The surface this antibody Fv covers is mostly helical: a patch of isoleucines, leucines, alanines and a phenylalanine, bordered by charged residues and short loops. It belongs to a VapC toxin family PIN domain ribonuclease from Phreatobacter. Every structure and binding outcome here is computed, not measured.

Target sequence: MDAIDTNILVRIIIRDDEDMYRRAAAALSQGPVLVPTTVLLEAEWVLRGRYGLDRDAIADSLTAFLGLPQVETQTPDAIHSALKLMRAGIDFADALHLSTAAPARRFVTLDVPLARRAQRLATPTPVSLA

Starting Fv: VH: QVQLQESGAELMKPGASVKLSCKTSGYTITSYYIEWLKQRPGHGLEWVGEIFPYNGNTKYNEKFKGRATFTADTSSNMAYMQLSSLTTEDSAIYYCARGLPLLILLMDYWGQGTSVTVSS VL: DIVMTQSPSSLSVSAGEKVTLSCKSSQSLLDKYLKINALAWYQQKPGQAPKLLIYGASTRYSGVPDRFTGSGSGTDFTLTISSVQAEDLAVYYCQNSLSFPATFGAGTKLELK

This is the structural model for those sequences.
């Protein structure tokens, strides 16, 4: 099973260069591929920062990519939770931190808006304001 | 909530040009493709083409290439289709729709449609 | 261009019945890179724009009731409605989403008896 990097993921999602798309998509044709959690984090940053996609477009794109039959993640339930929190308004990096924080009993933050949003949501790890 | 609001009905003469508008709201217009479609009774749905407002890239169905032109004004959340050299076969309902970025040619939100009638 | 052929052209059924709609493409819709069958189903009620029901041959779009099931692969595809309700009265279109240009079937009109 091969793992793929951020550029492969981004080229497949954006498809603004057909030749680069074809090369990136060919990496998916060999069998199951792993998307590392850190690659998902970087992909969100690139899609937002370089391509200006909004929150929902990024969540839609990542959800569709992760739904491909050959694509696997290290922690599928945590990734699903993180995308759900992202759609609910939490920045993706924070959503990933919260969703992958097991076995911690709580997630401690200085970010007041994050703590307030998390109290209104069913987060995988309880959030406390420091 | 995502909405695409299309311009009102158009009555046109053969040989004229028409410009249809599509106002988007509830999302960032540069995040998704805008697809244009034509629907006539008895002829079903036809894809006219698409624009990616982020970079202005377009693709046209060959049937309409040279007559259809897509533009977008991202500051006003507007997309446009201009269709020139109209004939009575261009009488149809025209839709704009939002296209998903990863899986091409998938249209999740549609405008209400604009009726174009071309008669001599 | 990929030709999409739907059958039947119309279908009249009683509420609660199971309905099966057929869609065939002139060439395989299997995306050899993404390993999905690039076929979409749309529902169009009278006076309304089409609505996306199914993509990737079998994946329901968000908010679509589970009585709608897409299946098939390659060139042969099926939309099944397990228990037809009055609100399901519409024309159903299949669409090639593999390659440009997008192409649609002629539609299947679903009516209640």
């Amino acid at each position: 099973m091969d793992a793929i990097d951020t550029n492969i993921l981004v080229r497949i999602i954006i498809r603004d260069d057909e030749d680069m798309y074809r090369r990136a998509a060919a990496a998916l044709s060999q069998g199951p591929v792993l998307v590392p959690t850190t690659v998902l984090l970087e992909a969100e940053w690139v899609l937002r920062g370089r391509y200006g996609l909004d929150r929902d477009a990024i969540a839609d794109s990542l959800t569709a990519f992760l739904g491909l039959p050959q694509v696997e993640t290290q922690t599928p339930d945590a990734i699903h939770s993180a995308l759900k929190l992202m759609r609910a308004g939490i920045d993706f990096a924070d959503a990933l931190h919260l969703s992958t924080a097991a076995p911690a009993r709580r997630f401690v933050t200085l970010d007041v808006p994050l703590a307030r949003r998390a109290q209104r949501l069913a987060t995988p790890t309880p959030v406390s304001l420091a | 909530q995502v909405q695409l609001q299309e311009s009102g009905a158009e009555l046109m003469k053969p040989g004229a040009s028409v410009k249809l508008s599509c106002k988007t709201s509830g999302y960032t217009i540069t995040s998704y493709y805008i697809e244009w479609l034509k629907q006539r009774p008895g002829h079903g749905l036809e894809w006219v083409g698409e624009i990616f407002p982020y970079n202005g890239n377009t693709k046209y169905n060959e049937k309409f290439k040279g007559r259809a032109t897509f533009t977008a004004d991202t500051s006003s959340n507007m997309a446009y289709m201009q269709l020139s050299s109209l004939t009575t076969e261009d009488s149809a309902i025209y839709y704009c729709a939002r296209g998903l970025p990863l899986l091409i040619l998938l249209m999740d939100y549609w405008g209400q449609g604009t009726s174009v009638t071309v008669s001599s | 261009d990929i030709v999409m052929t739907q059958s039947p052209s119309s279908l009249s059924v009683s509420a609660g019945e199971k309905v099966t709609l057929s869609c065939k493409s002139s060439q395989s819709l299997l995306d050899k890179y993404l390993k999905i069958n690039a076929l979409a189903w749309y529902q169009q009620k009278p006076g309304q724009a089409p609505k996306l029901l199914i993509y990737g041959a079998s994946t329901r779009y968000s908010g679509v009731p589970d009585r709608f099931t897409g299946s098939g692969s390659g060139t042969d595809f099926t939309l099944t409605i397990s228990s037809v309700q009055a609100e399901d009265l519409a024309v159903y279109y299949c669409q090639n989403s593999l390659s440009f240009p997008a192409t649609f079937g002629a539609g299947t009109k679903l009516e209640l008896k």

Binder residues carry H: for the heavy chain or L: for the light chain, and target residues have no prefix. Numbering runs sequentially along each chain. Each mutant is made from, and compared with, the best design so far, called the incumbent.

The first mutant is H:L102I/L:Y33E. In CDR-H3, H:Leu102 nestles among Ile12, Ile13, Ala64 and Phe65. In CDR-L1, L:Tyr33 covers Ala25 and Ala26 while its backbone hydrogen-bonds to Gln70. The predicted outcome is a complex of about unchanged stability, so the starting design stays. The isoleucine keeps the same partners. The glutamate keeps Ala25 and Gln70, trading Ala26 for Ser29 and a salt bridge with Arg22, which may offset the lost ring.

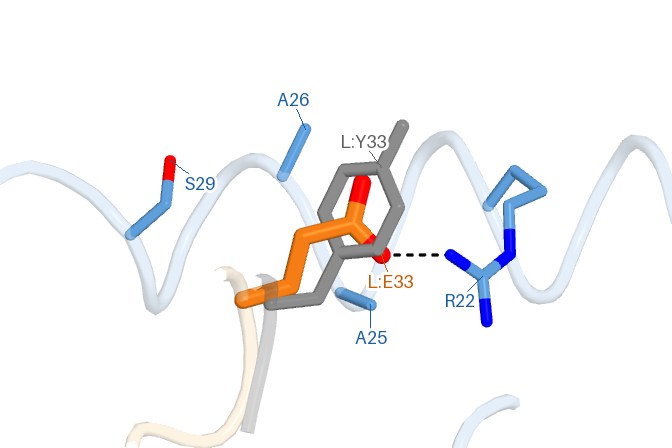
L:Y33E near Arg22, Ala25, Ala26 and Ser29, with the old side chain gray, the new one orange and target residues blue. Each close-up shows one of several predicted models, with close polar atoms joined by dashes; the description keeps to bonds found in a majority of the models.

H:S31D/H:Y54F alters CDR-H1 and CDR-H2. H:Ser31 touches Leu53 and hydrogen-bonds to the Asp54 backbone, and H:Tyr54 leans on Tyr51. In this mutant, predicted binding is far weaker than in the incumbent. No reliable bound arrangement emerges. A carboxylate beside Asp54 could be repelled, but the two swaps cannot be separated.

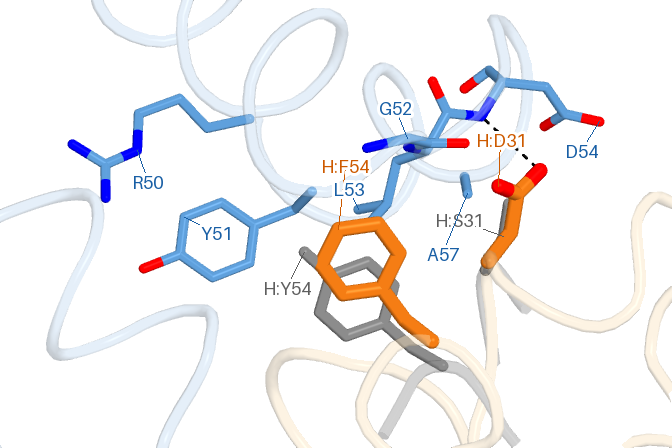
H:S31D/H:Y54F near Tyr51, Leu53 and Asp54.

H:S31H/H:I104M replaces the same serine along with H:Ile104, which rests against Arg15 from CDR-H3. Basically, the pair pushes predicted binding sharply downward. The Fv cannot be placed with confidence. Histidine may be too bulky for the serine's niche, though the methionine could also contribute.

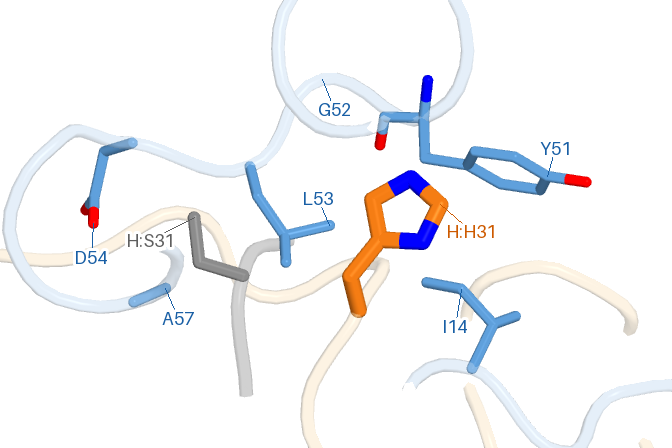
H:S31H near Leu53, Asp54 and Ala57.

H:I34M changes a CDR-H1 residue with no lasting target contact. This mutant is predicted to be a better binder and becomes the incumbent. The methionine also stays off the target, but neighbouring H:Tyr33 gains a hydrogen bond to the Arg15 backbone, and H:Asp108 no longer sits close to the like-charged Asp60. The effect is probably indirect, through how the loops settle.

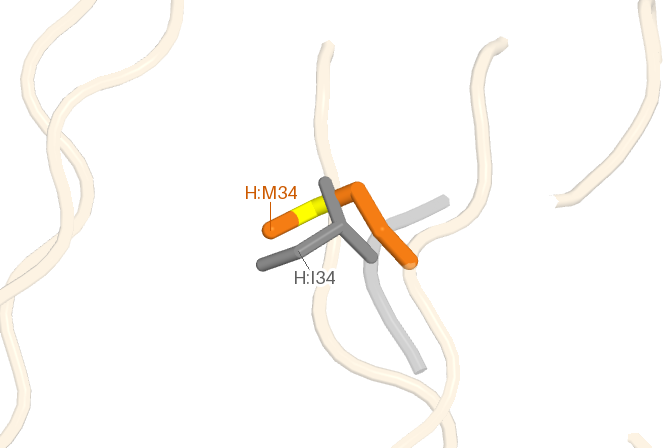
H:I34M, with no target residue near enough to draw.

H:Y33W/H:L105E swaps that Arg15-bonded tyrosine and a CDR-H3 leucine with no regular partner on the target. The predicted outcome is a less stable complex. The tryptophan bonds to the Ile14 backbone instead, and the glutamate finds no steady partner. Either the shifted bond or the added charge might be responsible.

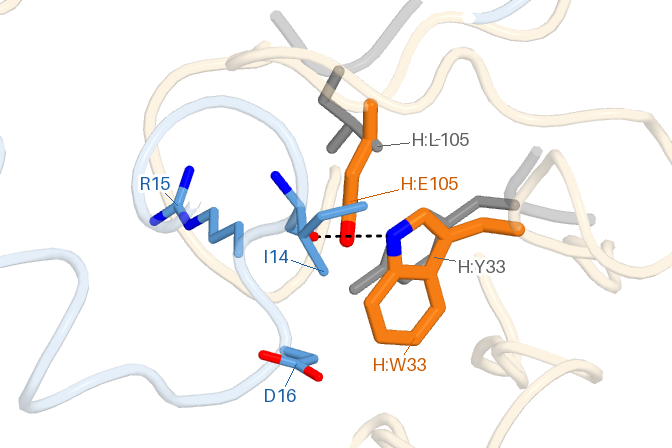
H:Y33W/H:L105E near Ile14, Arg15 and Asp16.

H:P101K/H:L105K puts lysines at that same leucine and at H:Pro101, which lies against Asp60 and Ser61. Here the modelled association is weaker than the incumbent's. H:Lys101 reaches Leu53 and bonds through its backbone to Ser61, while H:Lys105 stays unengaged. H:Leu103 gains Leu68, but H:Leu102 loses Ile13. Charges without salt bridges plausibly suit this hydrophobic loop poorly.

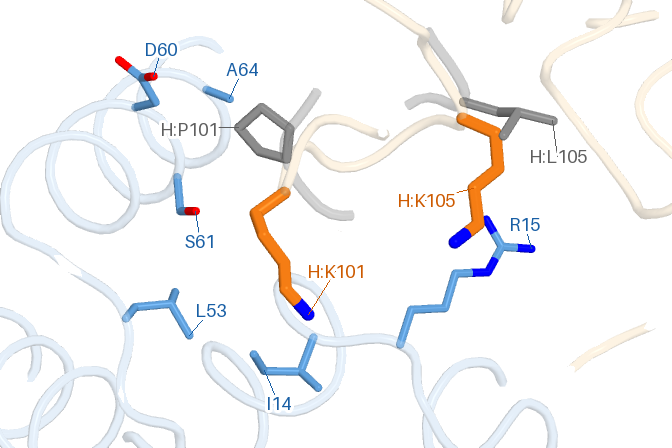
H:P101K/H:L105K near Arg15, Leu53, Asp60 and Ser61.

H:Y32E/L:Y33N replaces two tyrosines. In CDR-H1, H:Tyr32 rests on Ala57 and hydrogen-bonds to its backbone and to Asp60, while L:Tyr33 covers Ala25 and Ala26. In short, the swaps move expected binding downward. The glutamate only grazes Ala57, and the asparagine keeps Ala25 and the backbone bond to Gln70 but loses Ala26. Reduced packing and an acid near Asp60 are both likely costs.

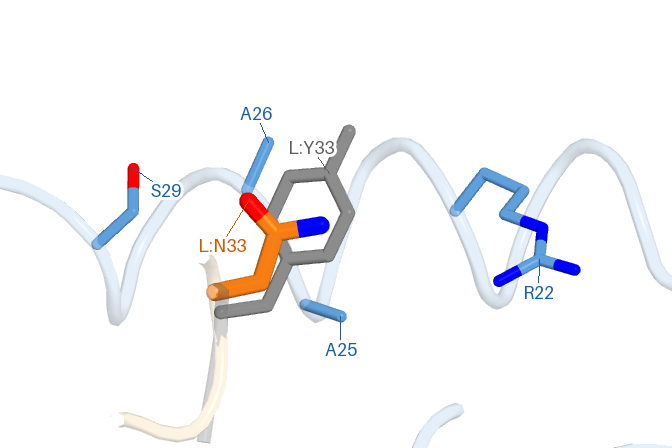
L:Y33N near Arg22, Ala25, Ala26 and Ser29.

H:S31Q/L:L34A changes the serine beside Leu53 and Asp54, plus CDR-L1's L:Leu34, which contacts Leu68 and bonds through its backbone to Gln70. The mutant is computed to be a far worse binder than the incumbent. Its placement is too uncertain to read contacts from. Every swap of H:Ser31 so far has ended this way, which suggests a tight site, although each had a companion swap.

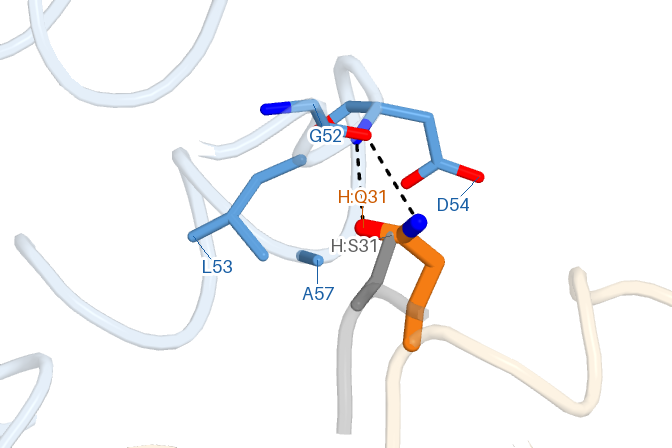
H:S31Q near Gly52, Leu53, Asp54 and Ala57.

L:L30F enlarges a CDR-L1 residue that makes no consistent contact with the target. The outcome is a modelled complex about as stable as before, and the swap is not kept. The phenylalanine does not engage the target either, probably explaining the indifference.

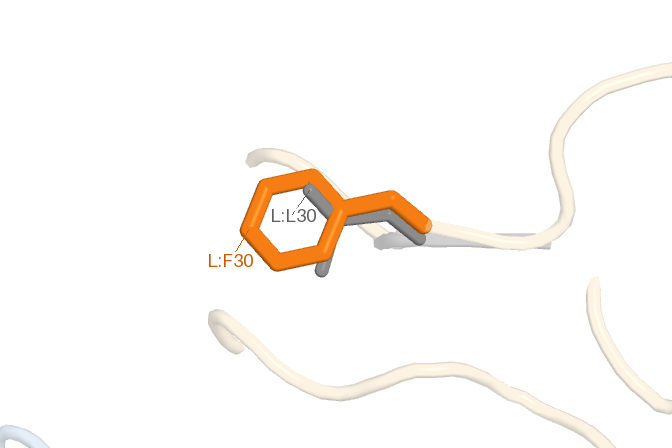
L:L30F, with no target residue within drawing range.

L:F100Y adds a hydroxyl to a CDR-L3 ring that also lacks a steady partner. In this mutant, predicted binding is about as strong as in the incumbent, which stays. The hydroxyl apparently finds nothing on the target to hold.

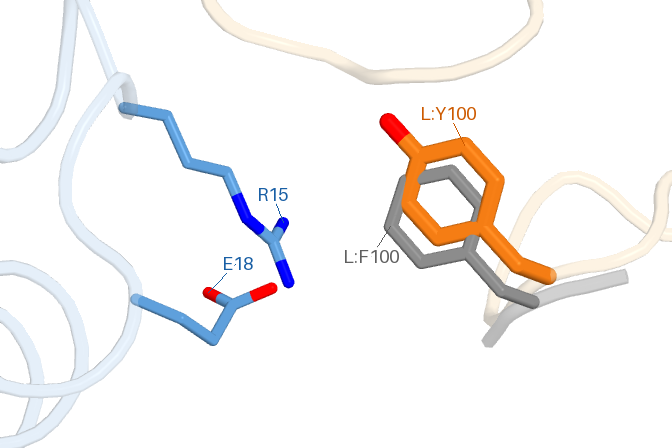
L:F100Y with Arg15 and Glu18.

H:P101Q/H:L103F returns to CDR-H3, where the proline lies against Asp60 and Ser61 and H:Leu103 just brushes Ala64. Basically, the pair pushes predicted binding upward, and both swaps join H:I34M in the incumbent. The phenylalanine settles on Ala64 and Leu68, while the glutamine only skims Ile13, Ile14, Leu53 and Ser61. Between them, H:Leu102 gains a backbone-to-backbone hydrogen bond with Ile13. The ring may cover the nonpolar patch better, and removing proline may let the loop adjust.

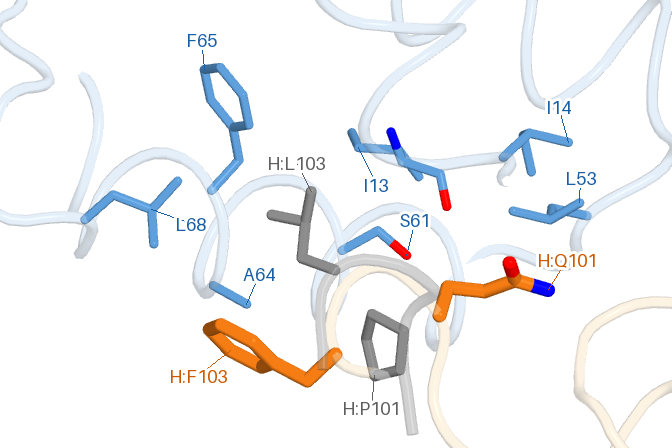
H:P101Q/H:L103F near Ile13, Leu53, Ser61, Ala64 and Leu68.

H:R98H/L:Y33W swaps an arginine at the base of CDR-H3, in faint contact with Asp60, and the tyrosine over Ala25 and Ala26. This mutant is expected to be a far worse binder than the incumbent. The histidine loses touch with the target, while the tryptophan keeps the tyrosine's contacts and adds Arg22. H:Gln101 gains packing against Ser61 and H:Leu102 against Leu68, but the backbone bond to Ile13 disappears. The arginine may have supported the loop's shape, though these contacts hardly explain so large a drop.

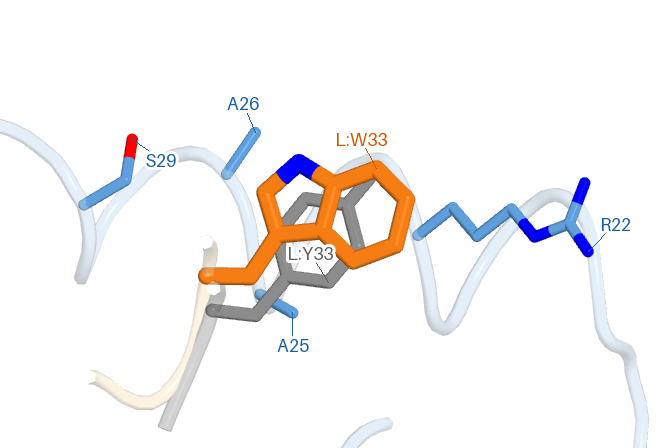
L:Y33W near Arg22, Ala25, Ala26 and Ser29.

L:L34I exchanges the leucine that meets Leu68 and Gln70 for its isomer. The predicted outcome is a destabilized complex. Both contacts survive, so they offer no explanation. Branching closer to the backbone may fit this loop less comfortably.

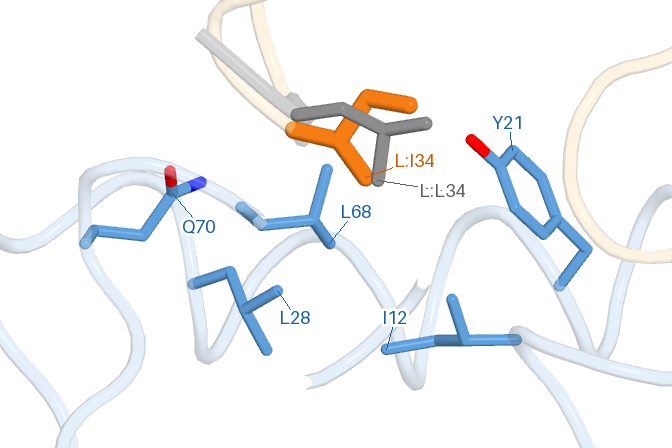
L:L34I near Ile12, Leu28, Leu68 and Gln70.

H:Y54W/H:Q101L replaces the loosely engaged glutamine and H:Tyr54, which in the incumbent leans on Tyr51 and hydrogen-bonds to the Arg50 backbone. In this mutant, predicted binding is stronger, and it becomes the incumbent. The tryptophan still lies against Tyr51 and now bonds to that residue's backbone. The leucine sits against Ile13 and Leu53, nonpolar neighbours that probably suit it better than they do an amide. Either swap, or both, could supply the gain.

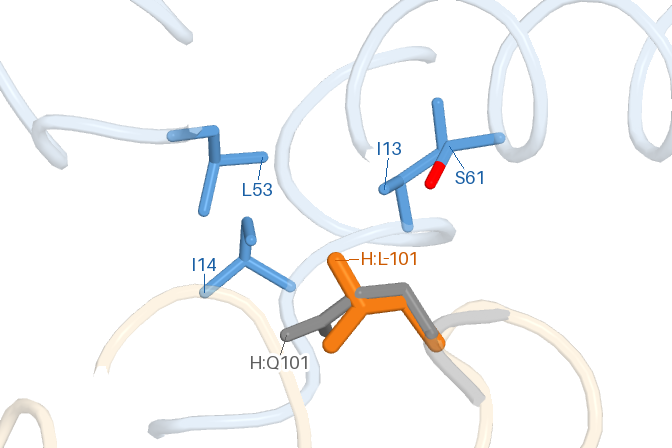
H:Q101L near Ile13, Ile14, Leu53 and Ser61.

H:Y32F/L:L34F changes the tyrosine that rests on Ala57 and bonds to Asp60, together with the leucine on Leu68. Essentially, the pair moves computed binding neither up nor down, and the incumbent stays. H:Phe32 keeps Ala57 but cannot bond to Asp60. L:Phe34 spreads across Ile12, Leu28 and Leu68 but loses the Gln70 bond. Hydrogen bonds from H:Leu102 to Ile13 and from L:Lys35 to Ser29 also vanish, so extra packing may be balancing lost polar contacts.

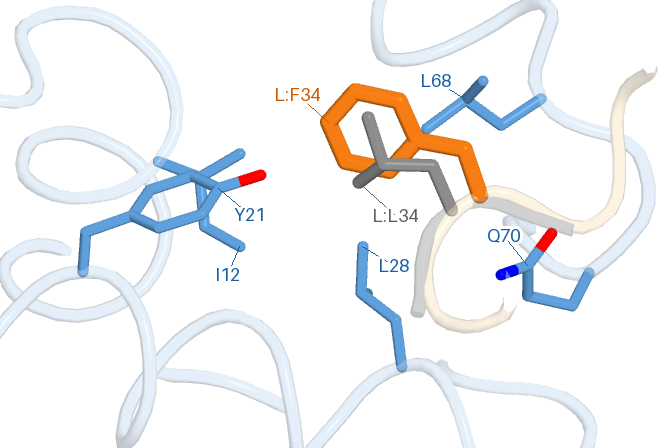
L:L34F near Ile12, Leu28, Leu68 and Gln70.

The best design overall is H:I34M/H:Y54W/H:P101L/H:L103F, with the light chain unchanged. It is predicted to bind far better than the start, with a confidently modelled interface.

Final Fv: VH: QVQLQESGAELMKPGASVKLSCKTSGYTITSYYMEWLKQRPGHGLEWVGEIFPWNGNTKYNEKFKGRATFTADTSSNMAYMQLSSLTTEDSAIYYCARGLLLFILLMDYWGQGTSVTVSS VL: DIVMTQSPSSLSVSAGEKVTLSCKSSQSLLDKYLKINALAWYQQKPGQAPKLLIYGASTRYSGVPDRFTGSGSGTDFTLTISSVQAEDLAVYYCQNSLSFPATFGAGTKLELK

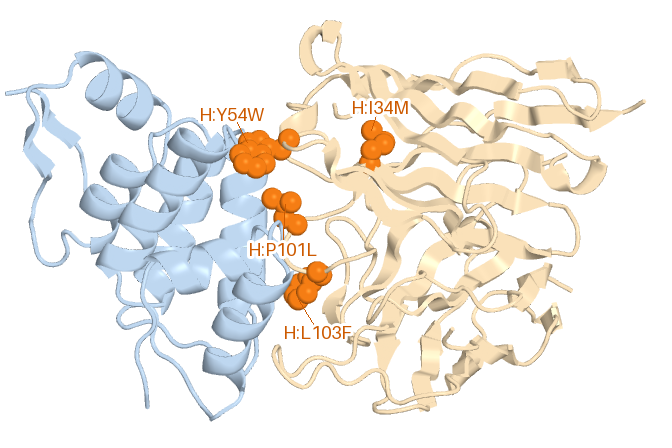
The whole final complex, with the target pale blue, the binder pale orange and side chains that differ from the start as orange spheres.

Against this target, the predictions favor a hydrophobic CDR-H3 on the nonpolar patch: H:Leu101 against Ile13 and Leu53, leucine or isoleucine at H:102 against Ile12, Ala64 and Phe65, and H:Phe103 over Ala64 and Leu68. The backbone of H:102 is best left free to pair with Ile13. They also favor tryptophan at H:54 beside Tyr51 and methionine behind the interface at H:34, the only retained swap tested alone.

Around that core, the favored design keeps H:Thr28 and a small H:Ser31 bonded to Asp54, an aromatic ring at H:32 on Ala57, and H:Ile104 against Arg15. CDR-L1 holds Gln70 through backbone hydrogen bonds, with leucine preferred to isoleucine at L:34.

The predictions discourage larger or charged residues at H:31, an acid at H:32, charges at H:101 or H:105, and replacing H:Arg98. Each of these last cautions rests on paired swaps, so the blame on any single position remains an inference.